# Side-chain changes in a minibinder against a Lachnoclostridium HEAT repeat protein

The target was a HEAT repeat domain-containing protein from Lachnoclostridium, possibly a single domain of it.

Target sequence: MKVQRKEGLSMFGIGGSTEEKMQHLVRKKQWEKLRGKYLYSDANTRICLAKACGDSKSDESVNLLLAILEGNEEEVQIAALSALGKVGTDHVTSTLHLLLEKVPSENSKLRDAVLNSLNQIRNR

Starting 84-residue minibinder: HLTPEEKERILRILKDAFDALQAISRQYVKESDPIEDEQDAMIEAGSPDAERAARIDAEITAVEDKHADRLTALQRAINAVLAQ

In silico complex, binder last:
Amino acid sequence: MKVQRKEGLSMFGIGGSTEEKMQHLVRKKQWEKLRGKYLYSDANTRICLAKACGDSKSDESVNLLLAILEGNEEEVQIAALSALGKVGTDHVTSTLHLLLEKVPSENSKLRDAVLNSLNQIRNR
Amino acid sequence: HLTPEEKERILRILKDAFDALQAISRQYVKESDPIEDEQDAMIEAGSPDAERAARIDAEITAVEDKHADRLTALQRAINAVLAQ
Repeated sequence: MKVQRKEGLSMFGIGGSTEEKMQHLVRKKQWEKLRGKYLYSDANTRICLAKACGDSKSDESVNLLLAILEGNEEEVQIAALSALGKVGTDHVTSTLHLLLEKVPSENSKLRDAVLNSLNQIRNR
Repeated sequence: HLTPEEKERILRILKDAFDALQAISRQYVKESDPIEDEQDAMIEAGSPDAERAARIDAEITAVEDKHADRLTALQRAINAVLAQ
């Protein structure tokens, strides 16, 4: 993943990058548009979607993050788990425990992401 | 119970359906972004005339409805395959 591609863009939604358009839609609470435009996008775009959802504490944000987490690409799952740690509520705890049971013990990166998300939710 | 050939056919159908979902989402972004950019620019410029604003709202709504219907129909078809 190329991290440095979007570093110059911080404040604009108009004519902006996909990330900026997502952040704009999150601020406008346009959850159906976010889902329709980005949930079935490529992995990098879904990572950005997860990060944008992490900026909004709402049931709709959590629901979209859970939908992103249902994908099978590890880096996307990790991004969704990080965002769920920031905005998730007790409602997601059972889902994260079930996920932890399915993650192979040798996959420490994904297991740590689940455990960290659970810990963040508990400590809020 | 499914033969290996039947399982492979179902998996290919599901892959094609998920690829179609992705294509619909890309087209939705492609069609909606310029219209939404125009709407945002009019708001920033401060009070476009009501007729133009109404036309843009209608255009956005039409794009949203078209793609929402396509996504819903395809998701329903995927769910029907998975229920078998």

The site combined helical lysines, including K21, K33 and K37, with loop residues such as I14 and Y40, and the binder met it with two helices. All structures and changes in binding were computed, not measured. Each round altered the current lead, the best binder so far, and its changes were discarded unless stated otherwise.

## Round 1: E to Q at position 64, L to E at position 82

Binder E64 formed a salt bridge with target K33, while L82 had no stable contact. The variant was predicted to bind more strongly than the starting design and became the current lead. Q64 still lay against K33 without the salt bridge, and E82 made no lasting contact, so the contacts did not explain the gain.

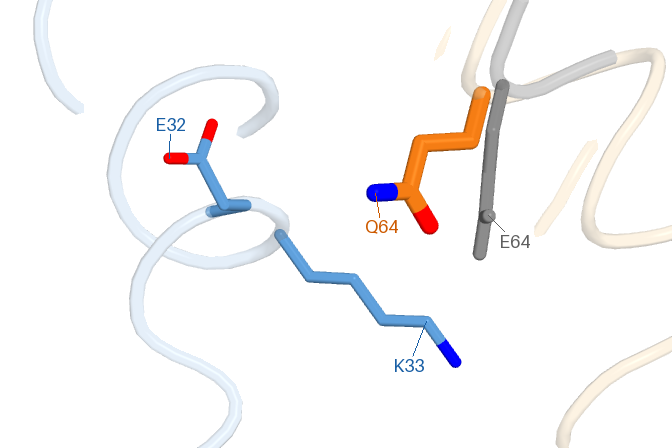
E to Q at position 64, with the old side chain gray, the new one orange, and target E32 and K33 blue. Dashes in these pictures mark polar contacts in a single prediction; only those that persist from model to model count as bonds in the text.

## Round 2: S to H at position 25

Binder S25 hydrogen-bonded to the backbone of target G36 and K37. The predicted effect on binding was a large reduction. No reliable complex emerged; the bulkier ring may not have fitted so near the backbone in this lead's arrangement.

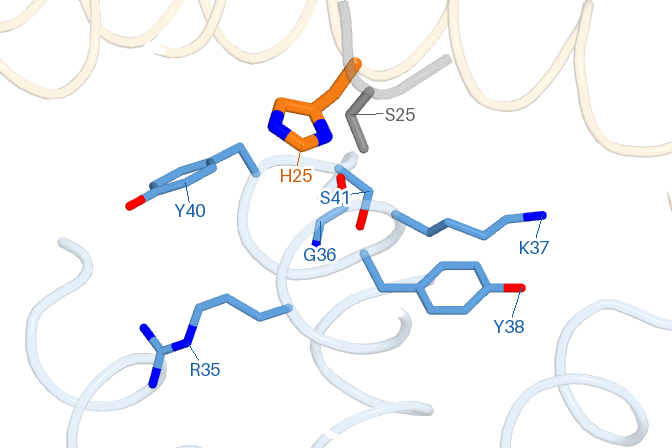
S to H at position 25, near target G36, K37 and Y40.

## Round 3: Y to T at position 28, V to Y at position 29, E to W at position 44

Binder Y28 rested on target G36 and K37, V29 on K37, and E44 on F12. With these changes, the binder's modelled hold tightened, and all three were kept.

T28 lost steady contact, Y29 stayed on K37 and W44 met F12. The binder shifted: its F18 replaced L21 against target Y40, its R26 reached the backbone of target S41, and its S25 lost the bond to G36. Tryptophan plausibly suited the nonpolar F12 better than glutamate did, although it was not tested alone.

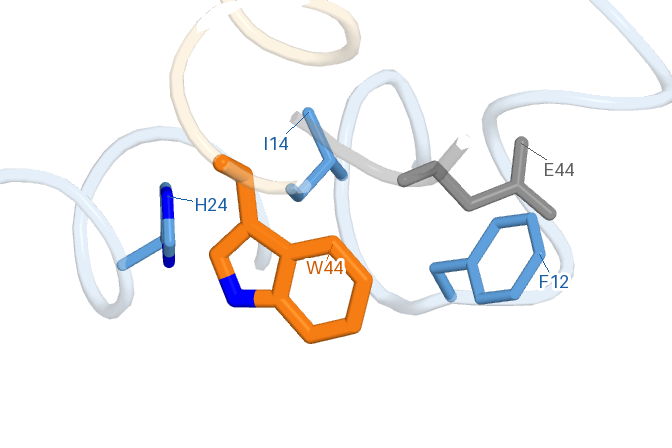
E to W at position 44, with the old binder overlaid on the new pose near target F12, I14 and H24.

## Round 4: D to E at positions 37, 40 and 69

Binder D37 and D69 formed salt bridges with target K21 and R35, respectively, while D40 grazed target I14 and H24. The predicted interaction suffered greatly, leaving the binder's placement uncertain. Since charge was conserved, the added side-chain length was a likely cause.

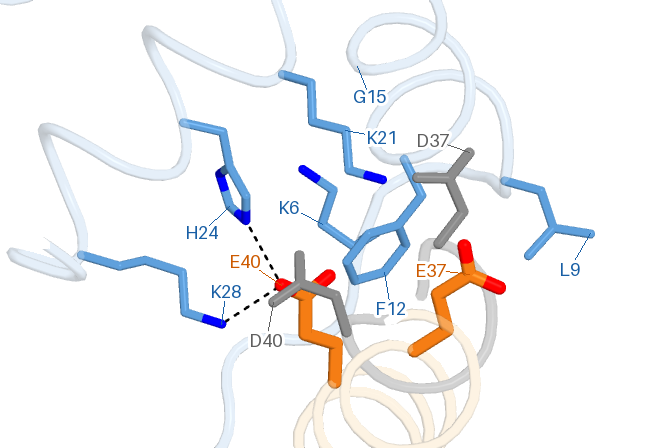
D to E at positions 37 and 40, near target G15, K21 and H24.

## Round 5: Y to V at position 29

Binder Y29 leaned on target K37. With the original valine restored, the variant was predicted to bind more strongly and became the current lead. V29 kept that contact, and binder R26 gained a hydrogen bond to the backbone of target Y40 and packing against S41, despite nearing the like-charged R46. The smaller side chain may have let the helix settle against this loop.

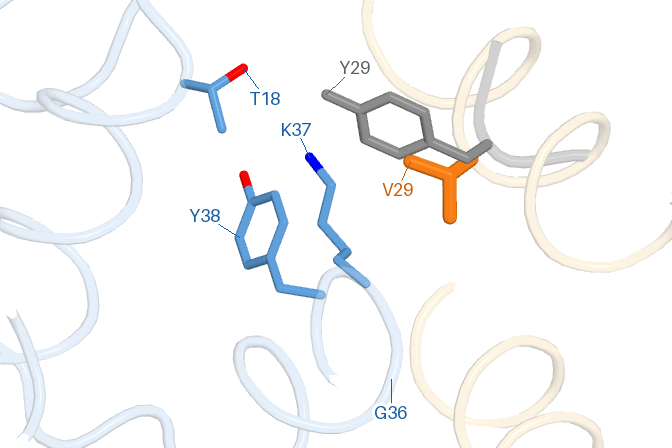
Y to V at position 29, near target G36, K37 and Y38.

## Round 6: D to E at position 40, W to E at position 44, A to D at position 83

Binder D40 touched target I14, W44 covered target L9, F12 and I14, and A83 had no stable partner. The computed effect was a large reduction in binding, with no dependable pose. Replacing an aromatic ring with a charge on that hydrophobic patch probably contributed.

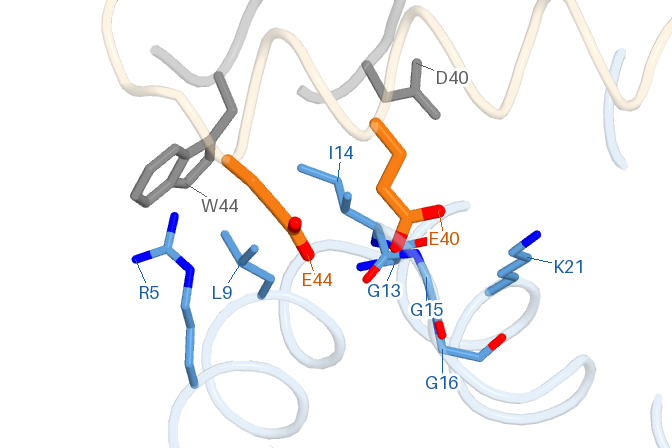
W to E at position 44 and D to E at position 40, near target L9 and I14.

## Round 7: S to H at position 25

Binder S25 now only brushed target G36. With histidine, the predicted hold was essentially unchanged, and serine stayed. H25 hydrogen-bonded to the G36 backbone, while contacts elsewhere were both gained and lost. The shift in round 3 may have made room for the ring.

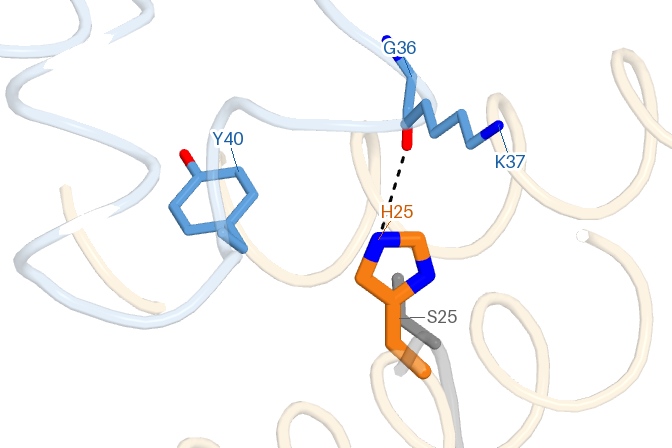
S to H at position 25, beside target G36, K37 and Y40.

## Round 8: A to M at position 17, R to I at position 26, A to V at position 68

Binder A17 had no steady contact, R26 bonded to the backbone of target Y40 and S41, and A68 sat against target R35 and Y40. The modelled interaction was about the same, and the current lead stood.

M17 found no partner, I26 touched S41 without hydrogen bonds, and V68 additionally reached target G36. A new bond from binder Q22 to the S41 backbone may have helped offset the loss of arginine.

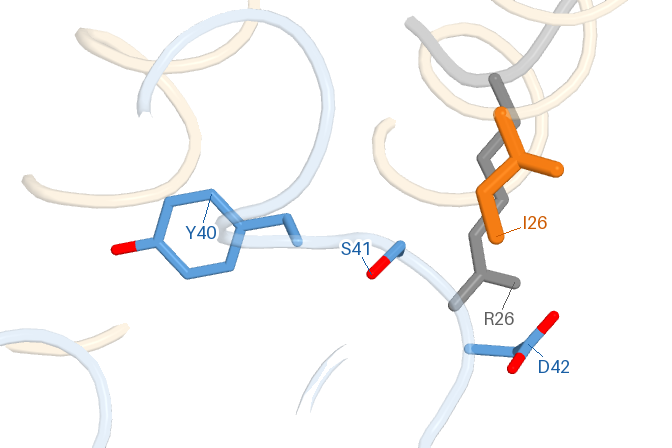
R to I at position 26, near target Y40, S41 and D42.

## Round 9: V to Q at position 29, W to F at position 44, R to H at position 76

Binder V29 contacted target K37, W44 covered the hydrophobic patch, and R76 paired with target E70. The variant was predicted to bind far less strongly than the current lead and could not be placed reliably. A smaller ring, a lost charge pair or added polarity at position 29 could each have contributed.

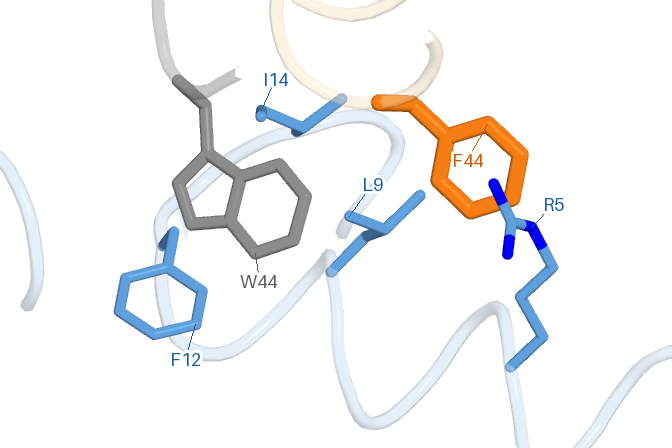
W to F at position 44, near target L9, F12 and I14.

## Round 10: D to Q at position 69, R to N at position 76, E to L at position 82

Binder D69 and R76 formed salt bridges with target R35 and E70, and E82 hydrogen-bonded to target N72. The predicted effect was a steep reduction in binding. No clear pose remained, suggesting that these polar links collectively anchored the second helix.

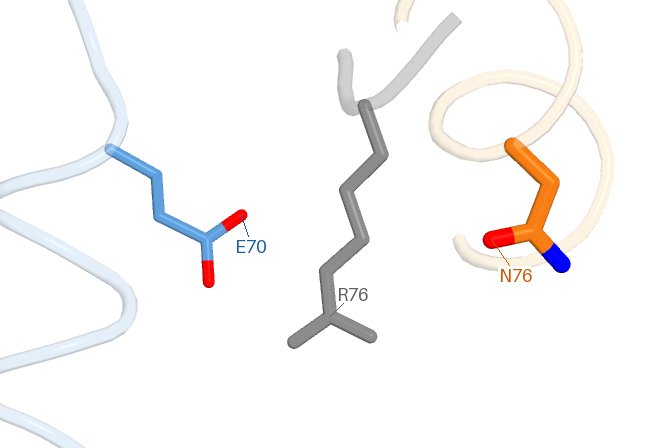
R to N at position 76, near target E70.

## Round 11: A to W at position 41, A to Y at position 68, T to D at position 72

Binder A41 skimmed target I14, A68 met target R35 and Y40, and T72 hydrogen-bonded to Y40. With these changes, the modelled hold loosened.

W41 reached target L9, Y68 added target L39, and D72 kept a bond to Y40, but binder R26 lost its bonds to the loop backbone. The larger residues may have propped the binder away from that loop.

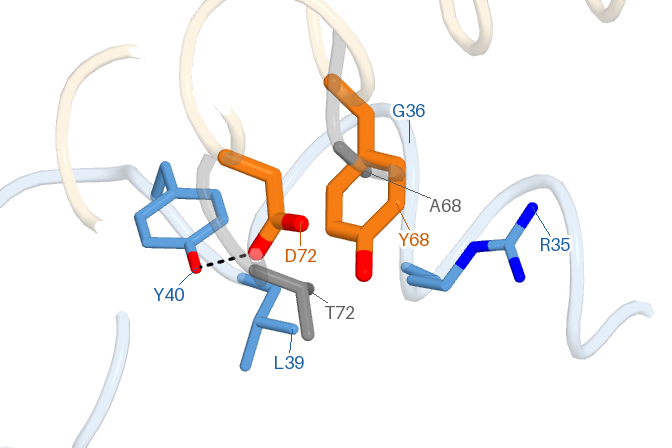
A to Y at position 68 and T to D at position 72, near target R35, L39 and Y40.

## Round 12: D to Y at position 33, I to V at position 60, Q to H at position 75

Binder D33 bridged target K21 and K37, I60 grazed target K33, and Q75 lay against target E70. The computed interaction suffered severely, with no trustworthy arrangement. Losing the carboxylate between two lysines was a plausible cause, though not isolated.

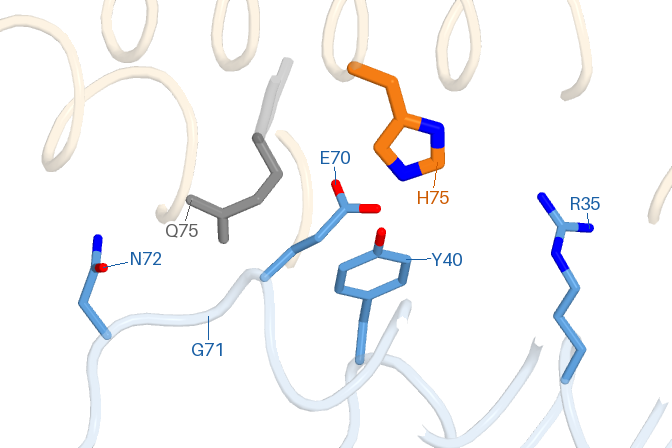
Q to H at position 75, near target Y40, E70 and N72.

## Round 13: E to W at position 36, A to R at position 68, L to V at position 71

Binder E36 paired with target K33 and K37, A68 touched target R35 and Y40, and L71 also met Y40. The variant was expected to bind far less strongly, and its pose was unresolved. Lost salt bridges and a new positive charge beside R35 may both have hurt.

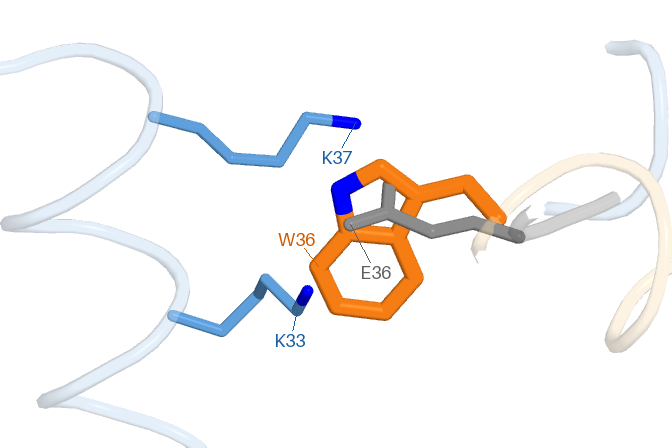
E to W at position 36, near target K33 and K37.

## Round 14: V to A at position 29, L to S at position 71

Binder V29 and L71 rested against target K37 and Y40, respectively. The predicted effect was a large reduction in binding, without a well-defined complex. Both changes trimmed nonpolar side chains, which suggested that packing mattered at one or both positions.

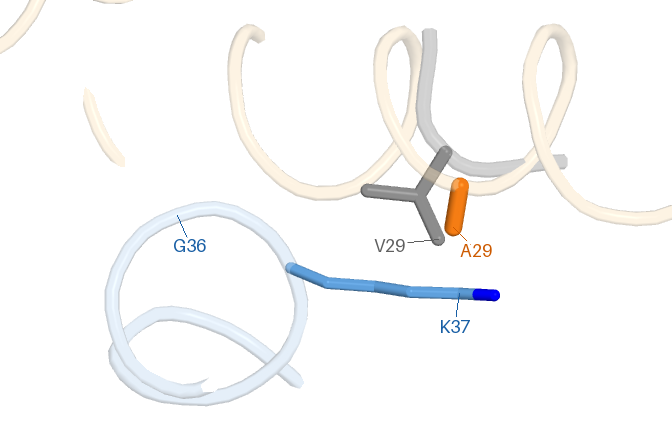
V to A at position 29, near target G36 and K37.

## Round 15: D to E at position 40, R to E at position 52

Binder D40 touched target I14, while R52 had no lasting target contact. With this pair, the computed hold loosened sharply, and no reliable pose was found. The contacts offered little explanation, although the charge reversal might have disturbed the binder itself.

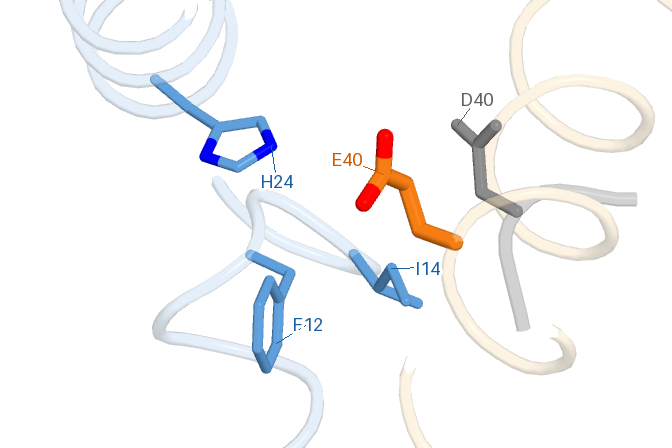
D to E at position 40, near target F12, I14 and H24.

## Round 16: S to H at position 25, D to E at position 40

Binder S25 brushed target G36, and D40 lay against target I14. The predicted interaction was largely unaffected, and the current lead was retained. H25 again bonded to the G36 backbone, while E40 lightly touched target F12 and I14. Its tolerance here suggested that glutamate at position 40 did not alone explain rounds 4, 6 and 15.

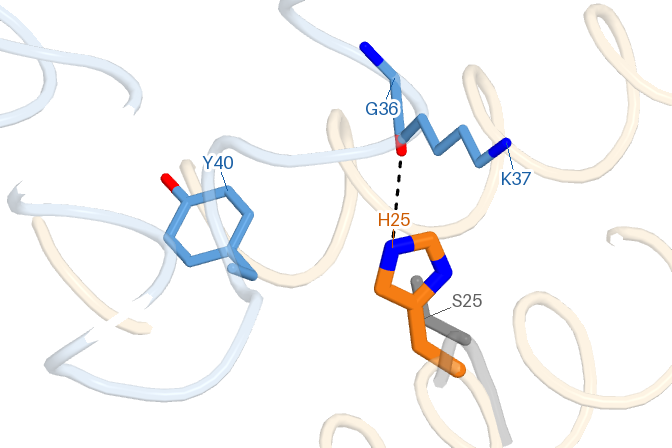
S to H at position 25, alongside target G36, K37 and Y40.

## Round 17: D to E at position 37, D to N at positions 40 and 57

Binder D37 engaged target K21 and the G15 backbone, D40 met target I14, and D57 skimmed target K33. The variant was predicted to bind far less strongly, with no convincing placement. As in round 4, glutamate may have been too long at position 37, although removing two negative charges could also have mattered.

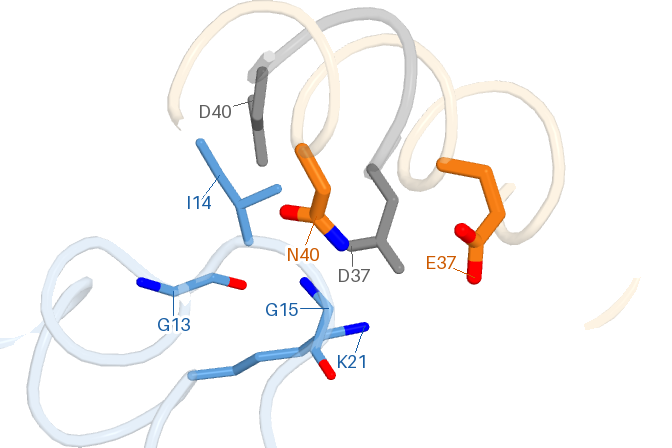
D to E at position 37 and D to N at position 40, near target I14, G15 and K21.

## The final design and the target's preferences

The best design came from round 5 and was predicted to bind far more strongly than the start. It carried Y to T at position 28, E to W at position 44, E to Q at position 64 and L to E at position 82.

Final sequence: HLTPEEKERILRILKDAFDALQAISRQTVKESDPIEDEQDAMIWAGSPDAERAARIDAEITAVQDKHADRLTALQRAINAVEAQ

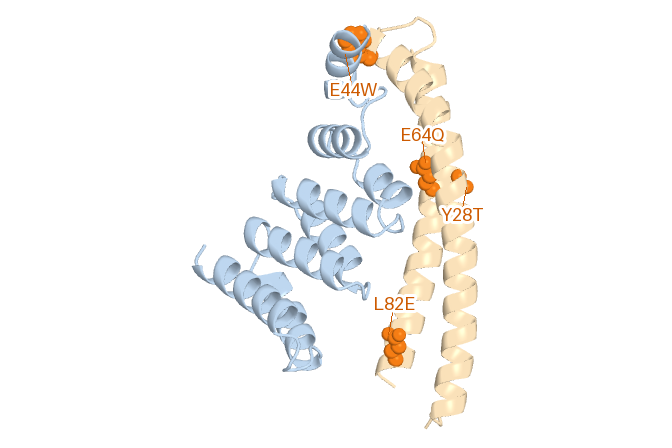
The final complex, with the target pale blue, the binder pale orange and side chains that differ from the start as orange spheres.

On the binder's first helix, the predictions favored acidic D33, E36 and D37 facing the target's lysines, tryptophan at position 44 over target L9, F12 and I14, and compact valine at position 29 against target K37. Around target Y40, they favored nonpolar packing from binder F18, A68 and L71, with hydrogen bonds from Q22, T72 and the apparently replaceable R26. On the second helix, they favored charged D69 and R76 opposite target R35 and E70, with polar Q64 and E82 reaching target K33 and N72.

The predictions disfavored variants that removed those charge pairs, lengthened binder D37, shrank W44 or L71, reversed the charge of R52, or placed a large residue at position 68. These cautions all came from combined changes, so each position's share remained an inference.